Researcher: The target is the uncharacterized protein YhcO from Escherichia coli O157:H7: MNIYTFDFDEIESQEDFYRDFSQTFGLAKDKVRDLDSLWDVLMNDVLPLPLEIEFVHLGEKTRRRFGALILLFDEAEEELEGHLRFNVRH

The starting binder is a nanobody, numbered sequentially: EVQVVESGGGLVQPGGSLRLSCAASGFPPGVRMGLMGWYRQAPGNQHERVAIISLSGTAAYPDSVKGRFTISRDNAKNTGYLQMNSLKSEDTAVYYCATVLISPSGDSYIYWGQGTQVTVSS

Backbone model:
Amino acid sequence: MNIYTFDFDEIESQEDFYRDFSQTFGLAKDKVRDLDSLWDVLMNDVLPLPLEIEFVHLGEKTRRRFGALILLFDEAEEELEGHLRFNVRH
Amino acid sequence: EVQVVESGGGLVQPGGSLRLSCAASGFPPGVRMGLMGWYRQAPGNQHERVAIISLSGTAAYPDSVKGRFTISRDNAKNTGYLQMNSLKSEDTAVYYCATVLISPSGDSYIYWGQGTQVTVSS
């Protein structure tokens, strides 16, 4: 299972995340631009499952700012029955 | 001020149906409604996801409700719906709407309604 790590010391905005996510997975510009388009990508067999998404350096302030994003990956992990794994690391 | 309001809960017999509604309003300029979903909580339990739907209509359901519940939305009205059919006593819970609002910058925020009681009882 490949692990794809996103470093929240380098990611300051949700727009930064979407840009980095798209570059990581070779997605066209604007394919993922908000939580809606991200959900569509996660649910529609676009990504090379199985895989793990890992968020690192997610402090308390950053967790609040990205709360909706974190929830979406938790929901996607549950829906995809572990073929997508989601972990938050120190 | 953003408001998220559920309606349509009530008392129903096993095998019955209910339709819940979730209306979102009070958006700041340029903010739009994105993902929405339904969660439920029975006494003594944690919240359980019941349904989620994207703006484009991509929906997902846990096995416990799949085939019985259908989420839908009317994007022009900023309103979502949960059609609940073949209701069982284990569906008894407070049902909460969650909506994701998206700012012009693409930042997203979750808003929760106050909840509506659904009781399935003989």

Modeller: All the structures and binding outcomes here are predicted, not measured.

Researcher: The first candidate is I102S+S105G, in the binder's CDR3. I102 rests against target D34, and S105 grazes target E15. Would you expect this to help the binder engage?

Modeller: Yes, it is predicted to help, and this becomes the working design. S102 has no lasting contact, G105 only skims the target, and binder R32 loses its salt bridge to target D34. The contacts don't explain the gain; smaller residues may let the loop settle more easily.

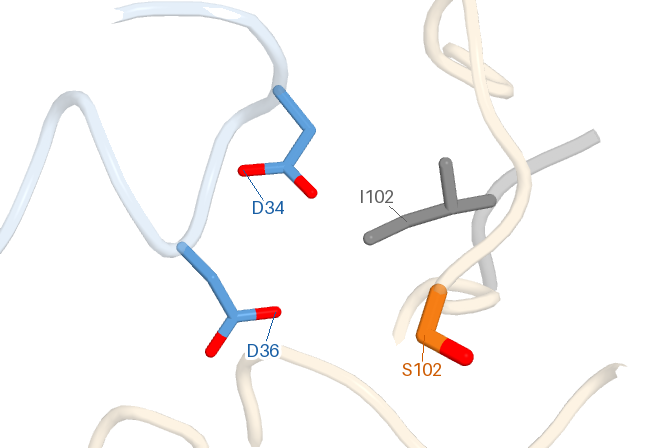
I102S beside target D34 and D36, with the old side chain gray, the new one orange and target residues blue. Throughout, dashed lines are the polar contacts of just the one model drawn; the description keeps to bonds found in a majority of the models.

Researcher: Characterise the effect of P104S+G105D+G106S. P104 and G105 brush target E15, while G106 has no regular partner.

Modeller: Unfavourable: predicted binding suffers. The serines make only glancing contacts, and D105 puts a negative charge near target E15. Repulsion is a plausible cause, as is losing the proline's rigidity.

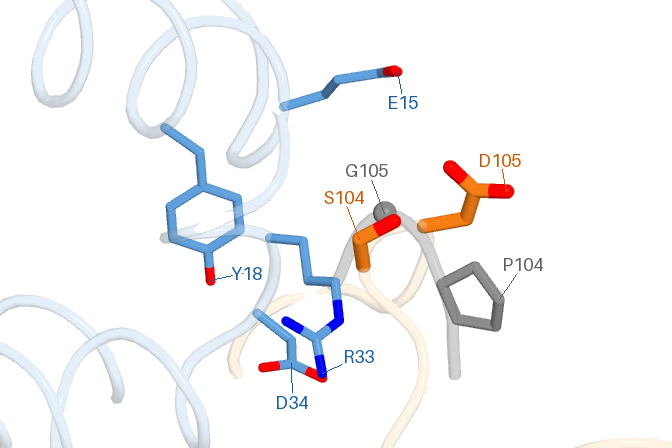
P104S and G105D with target E15, Y18, R33 and D34.

Researcher: Suppose someone swaps in S56Y+A60R+S108E. S56 hydrogen-bonds to target D40, A60 lies against target W39 and E79, and S108 meets target Q14. Is that an upgrade?

Modeller: No, a predicted downgrade, despite added contacts. Y56 hydrogen-bonds to target R33, R60 to the backbone of target M43, and E108 to target Q14 and Y18. However, position 56 gives up its bond to D40, and E108 sits near the similarly charged target D36. Those costs may outweigh the additions.

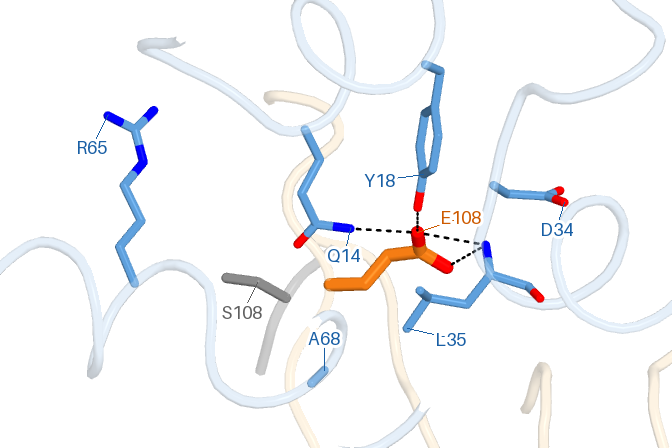
S108E among target Q14, Y18, D34, L35, R65 and A68.

Researcher: Tell me if G34H+L55H+T58I+A60Y compromises binding. G34 grazes target D36, which L55's backbone hydrogen-bonds. T58 bonds to target W39 and D40, and A60 also contacts W39.

Modeller: Yes, predicted binding is severely compromised, and the binder can't be placed reliably. Isoleucine lacks threonine's hydrogen-bonding hydroxyl, and rings at 34 and 60 may crowd the interface, but no single replacement can be blamed.

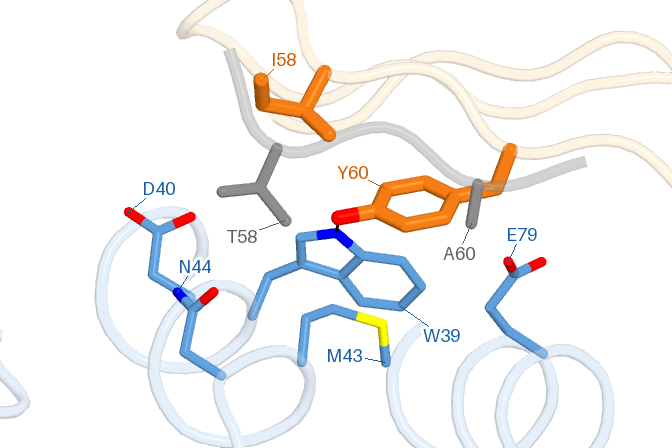
A60Y and T58I with target W39, D40, M43, N44 and E79.

Researcher: Would you expect L55I+G105S+I110V to help? L55 has that backbone bond to target D36, G105 skims target Q14, E15 and R33, and I110 touches target A68.

Modeller: No, it is expected to hinder engagement. I55 keeps the bond and leans on D36, V110 still reaches A68, and S105 holds no contact. Binder S108 loses its packing against Q14, but with packing gained elsewhere, the cause is unclear.

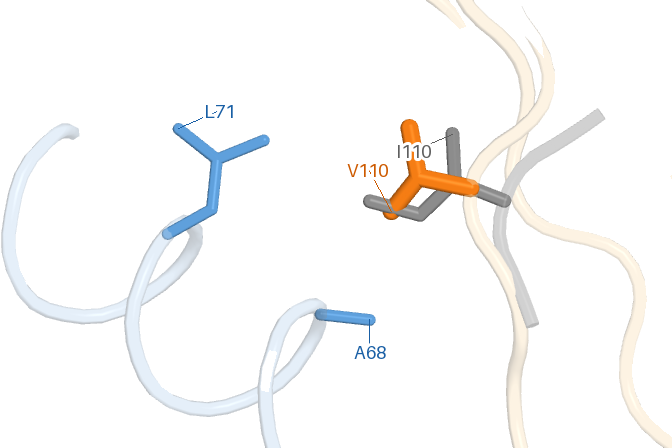
I110V facing target A68 and L71.

Researcher: Characterise T58Y+S103Y+G106H. T58 nestles against target W39 and M43 and bonds to target D40. S103 brushes target D34, and G106 is unengaged.

Modeller: Unfavourable: computed binding drops. Y58 bonds to target N44 but gives up threonine's bonds to W39 and D40, while Y103 and H106 add little. A large ring probably fits this spot less well than a compact polar side chain.

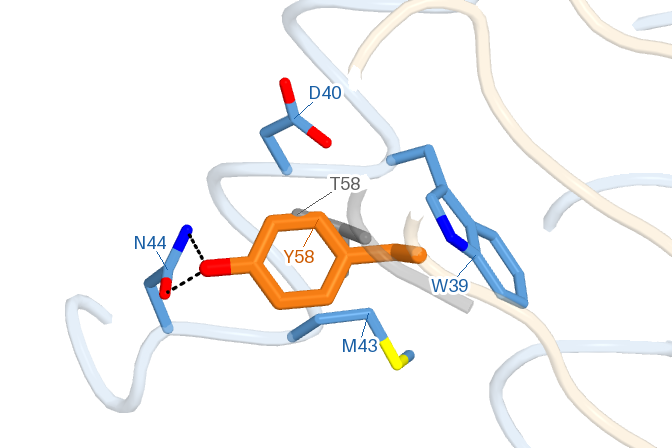
T58Y beside target W39, D40, M43 and N44.

Researcher: Would R32Y+L55R+I110V be an upgrade? R32 currently has no stable partner, L55 bonds to target D36 through its backbone, and I110 sits on target A68.

Modeller: Yes, a predicted upgrade, and it becomes the working design. Y32 hydrogen-bonds to target D34, R55 keeps the backbone bond and lies against D36, and V110 touches target A68 and L71. Arginine plausibly suits this acidic patch, although no salt bridge appears. I110V also features in an earlier losing candidate, so it doesn't guarantee a gain.

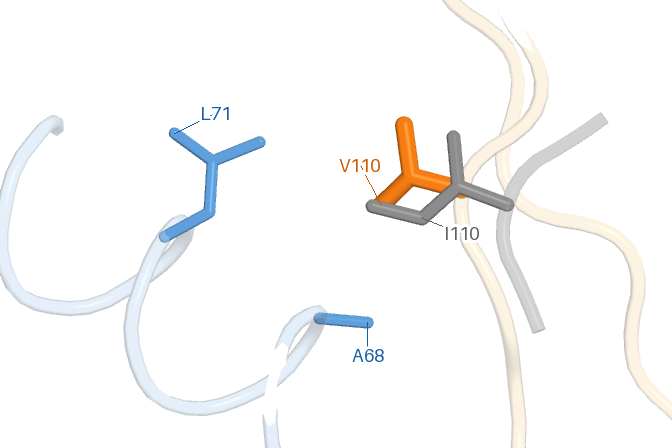
I110V alongside target A68 and L71.

Researcher: Tell me if Y32S+Y109V compromises binding. Y32 bonds to target D34, and Y109 lightly touches target R64, R65 and A68.

Modeller: No, predicted binding is about the same, and the working design stays. Neither new residue holds a contact, while binder R49 trades its salt bridge to target E75 for one to target E78. The bond from Y32 seems dispensable here.

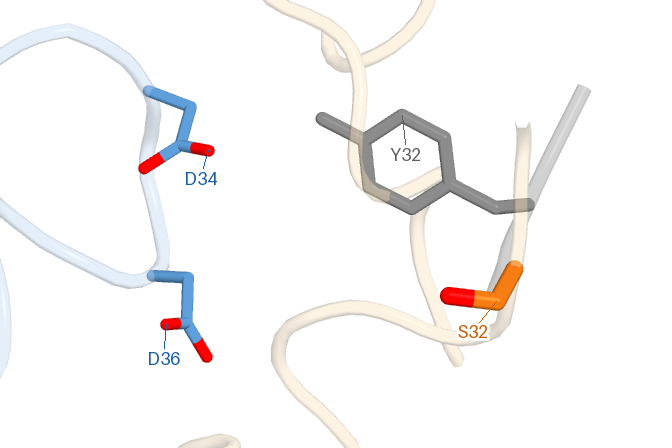
Y32S near target D34 and D36.

Researcher: Would you expect Y32P+S54Y+Y61R+G105R to help? Y32 bonds to target D34, and S54 touches target D36 and bonds to target D40. Y61 and G105 graze target E79 and E15, respectively.

Modeller: No, it is predicted to hinder engagement greatly, with no dependable bound arrangement. Tyrosine may be too large for the space at 54, or proline may distort CDR1, but the four replacements can't be separated.

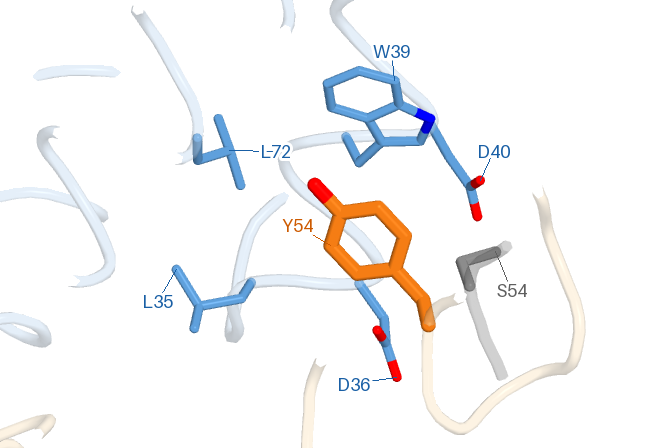
S54Y with target L35, D36, W39, D40 and L72.

Researcher: Characterise Y32W+L35Y+I52Y+D107Q. Y32 bonds to target D34. Binder L35 sits among target L35, D36, W39 and L72, I52 meets target W39 and E75, and D107 forms a salt bridge with target R65.

Modeller: Strongly unfavourable: modelled binding falls sharply, and the complex is too uncertain to read contacts from. I suspect the hydrophobic patch around target W39 fits aliphatic side chains better than bulky tyrosines. Removing the charge at 107 may add to the damage.

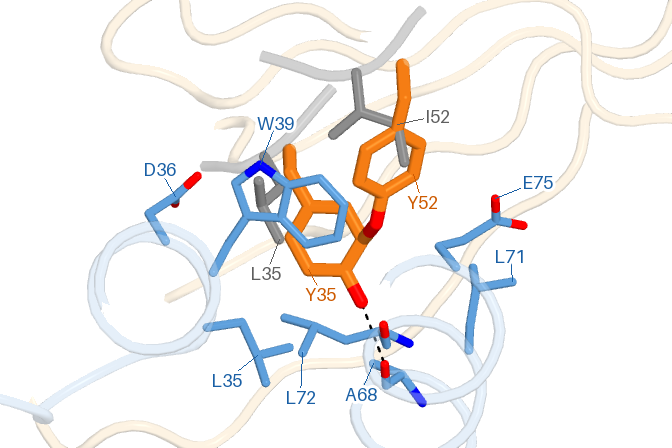
L35Y and I52Y with target L35, D36, W39, A68, L71, L72 and E75.

Researcher: Suppose someone swaps in S56R+A60Y+G105Y+D107L. S56 bonds to target D40, A60 contacts target W39 and E79, G105 skims target E15, and D107 engages target Q14 and R65. An upgrade?

Modeller: No, a large predicted downgrade, again without a trustworthy placement. Leucine can't supply the salt bridge to R65, and three small residues become bulky. Both candidates containing A60Y fare this way, which hints at limited room there without isolating it.

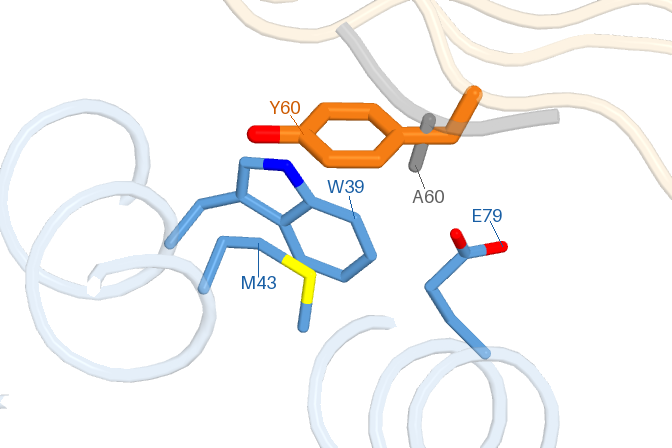
A60Y with target W39, M43 and E79.

Researcher: Does I52R+S56N+G105K+Y109F compromise binding? I52 lies against target W39 and E75, and S56 bonds to target D40. G105 and Y109 only skirt the target.

Modeller: Yes, heavily, in the prediction. Yet R52 keeps W39 and gains a salt bridge to E75, and N56 still bonds to D40; K105 and F109 hold nothing. Meanwhile binder R49 loses its own bridge to E75, and binder L35 loses target L72. The two arginines may compete for one carboxylate, though that hardly explains so large a drop.

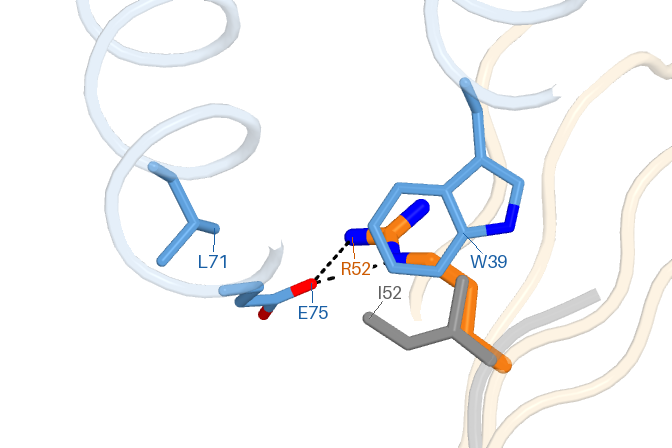
I52R beside target W39, L71 and E75.

Researcher: Would you expect D107Q+S108T to help? D107 pairs with target R65 and bonds to target Q14's backbone. S108 bonds to Q14 through its own backbone and touches target L35.

Modeller: No, engagement is predicted to be far weaker. Q107 merely grazes R65, losing both the salt bridge and the hydrogen bond, whereas T108 still contacts both partners. Binder Y32 and L35 also shed contacts. Losing the negative charge opposite R65 is the likeliest cause.

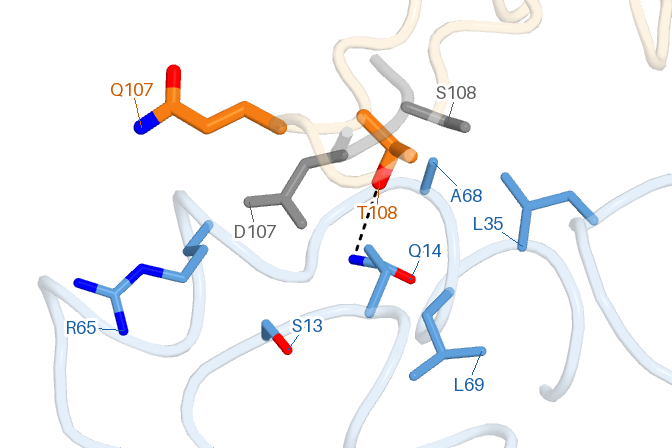
S108T and D107Q with target S13, Q14, L35, R65, A68 and L69.

Researcher: Characterise G34H+S108H+Y109D+V110Q. G34 brushes target D36, S108 contacts target Q14 and L35, Y109 skims target R64, R65 and A68, and V110 rests on target A68 and L71.

Modeller: Very unfavourable: computed binding suffers badly, and no reliable complex emerges. Glutamine would bring a polar group to a nonpolar patch, and histidine may not fit where glycine sits, but both explanations are guesses.

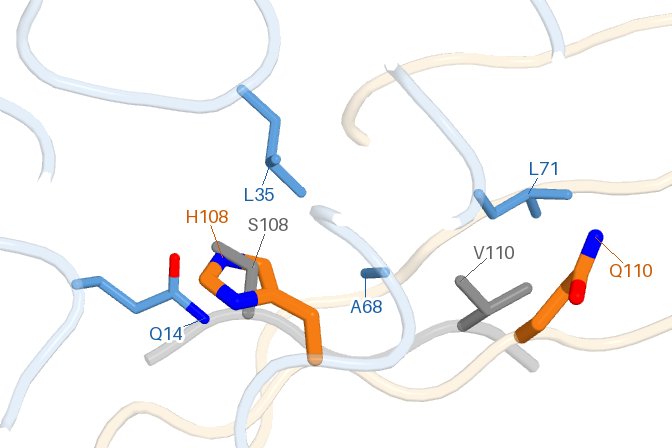
S108H and V110Q with target Q14, L35, A68 and L71.

Researcher: Would T58N+S108Q be an upgrade? T58 engages target W39, D40 and M43, and S108 engages target Q14 and L35.

Modeller: No, the prediction is more of a wash, so neither is kept. Unlike tyrosine, N58 preserves the bonds to W39 and D40, and Q108 retains serine's partners. Binder Y32 and L35 shed the same contacts as with D107Q+S108T, which strengthens the suspicion that D107Q drives that candidate's decline.

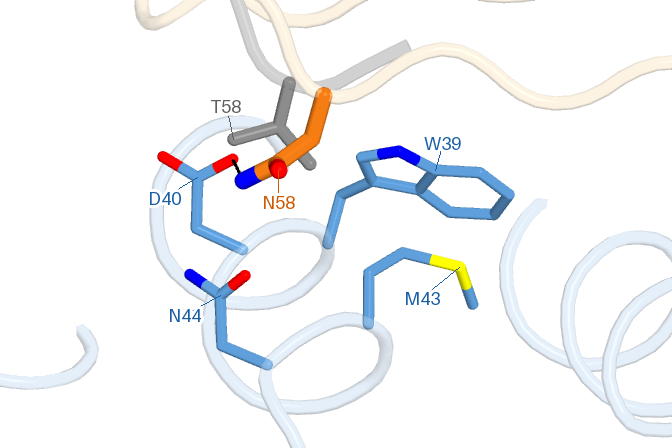
T58N beside target W39, D40, M43 and N44.

Researcher: Tell me if V31T+M36V+S102T+G105S compromises binding. G105 grazes target E15, and the other three have no persistent contact.

Modeller: It doesn't; predicted binding strengthens, and this becomes the working design. None of the new residues holds a target contact, and binder L35 even loses target L72, so the contacts offer no explanation. An indirect effect on the shapes of CDR1 and CDR3 is possible.

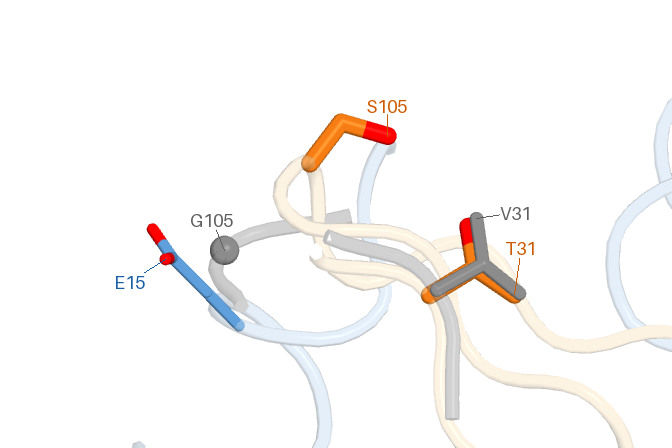
G105S and V31T, shown with target E15.

Researcher: Would you expect Y32G+R55S+Y109V to help? Y32 bonds to target D34, R55 lies against target D36 with a backbone bond, and Y109 brushes target R64 and A68.

Modeller: No, it is expected to hinder engagement greatly. G32 and V109 are unengaged, though S55 keeps the backbone bond and adds another to D36. Binder R49's salt bridge also moves from target E79 to E78. Since Y32S+Y109V is tolerated in the previous working design, losing arginine's charge and bulk is the main suspect, but glycine could also loosen CDR1.

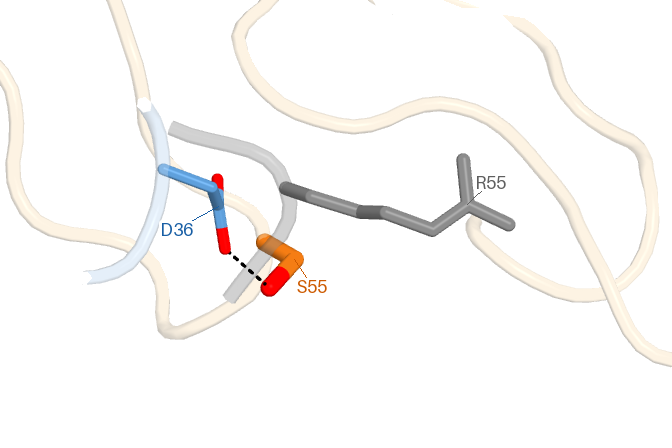
R55S next to target D36.

Researcher: Characterise Y32H+S54N. Y32 bonds to target D34, while S54 touches target D36 and bonds to target D40.

Modeller: Unfavourable: predicted binding suffers, so the working design stands. H32 loses D34. N54 keeps D40, bonds to D36's backbone and reaches target W39, but binder L35 loses its bond to D36 and binder V100 parts from target L35. The larger residue at 54 may displace neighbouring contacts.

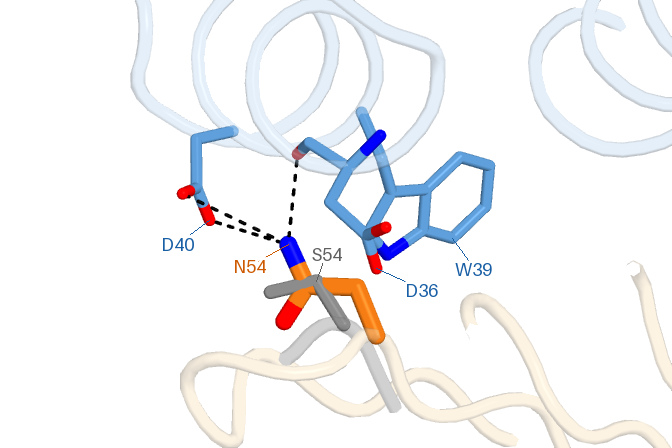
S54N among target D36, W39 and D40.

Researcher: Which design comes out best overall?

Modeller: The one carrying V31T+R32Y+M36V+L55R+I102T+I110V, with position 105 back at its original serine. It is predicted to bind far better than the start, with a confidently modelled interface: EVQVVESGGGLVQPGGSLRLSCAASGFPPGTYMGLVGWYRQAPGNQHERVAIISRSGTAAYPDSVKGRFTISRDNAKNTGYLQMNSLKSEDTAVYYCATVLTSPSGDSYVYWGQGTQVTVSS

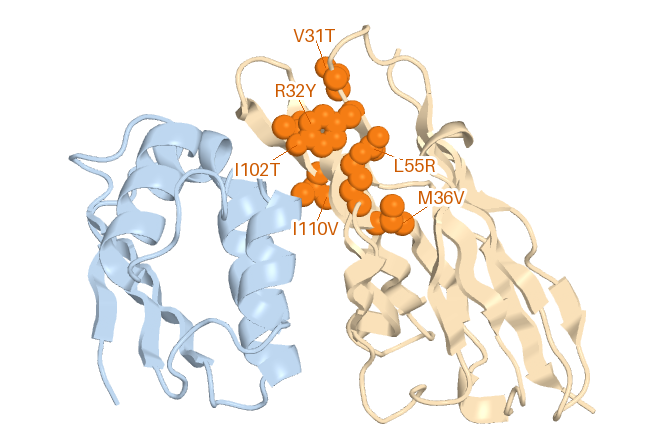
The final complex, with the target pale blue, the binder pale orange and side chains that differ from the start as orange spheres.

Researcher: What does this target want from a binder?

Modeller: The predictions favour modest nonpolar side chains over its hydrophobic surface: binder L35, I52 and A60 around target W39, V100 on target L35, and V110 on target A68 and L71. Facing target D36 and D40, they favour compact hydrogen-bonding residues, with serine at binder 54 and 56 and threonine or asparagine at 58, plus arginine at 55. Complementary charges flank these: binder R49 pairs with target E75 and E79, and binder D107 with target R65. Binder Y39 adds a hydrogen bond to E75.

They disfavour large rings at binder 34, 35, 52, 54, 58 and 60, arginine at 52, acidic residues near target E15 or D36, and losing the charge at 107. Every candidate combines replacements, so these preferences are inferences. Extra contacts often accompany weaker predicted binding, so judge a replacement by what its neighbours lose as well as by what it adds.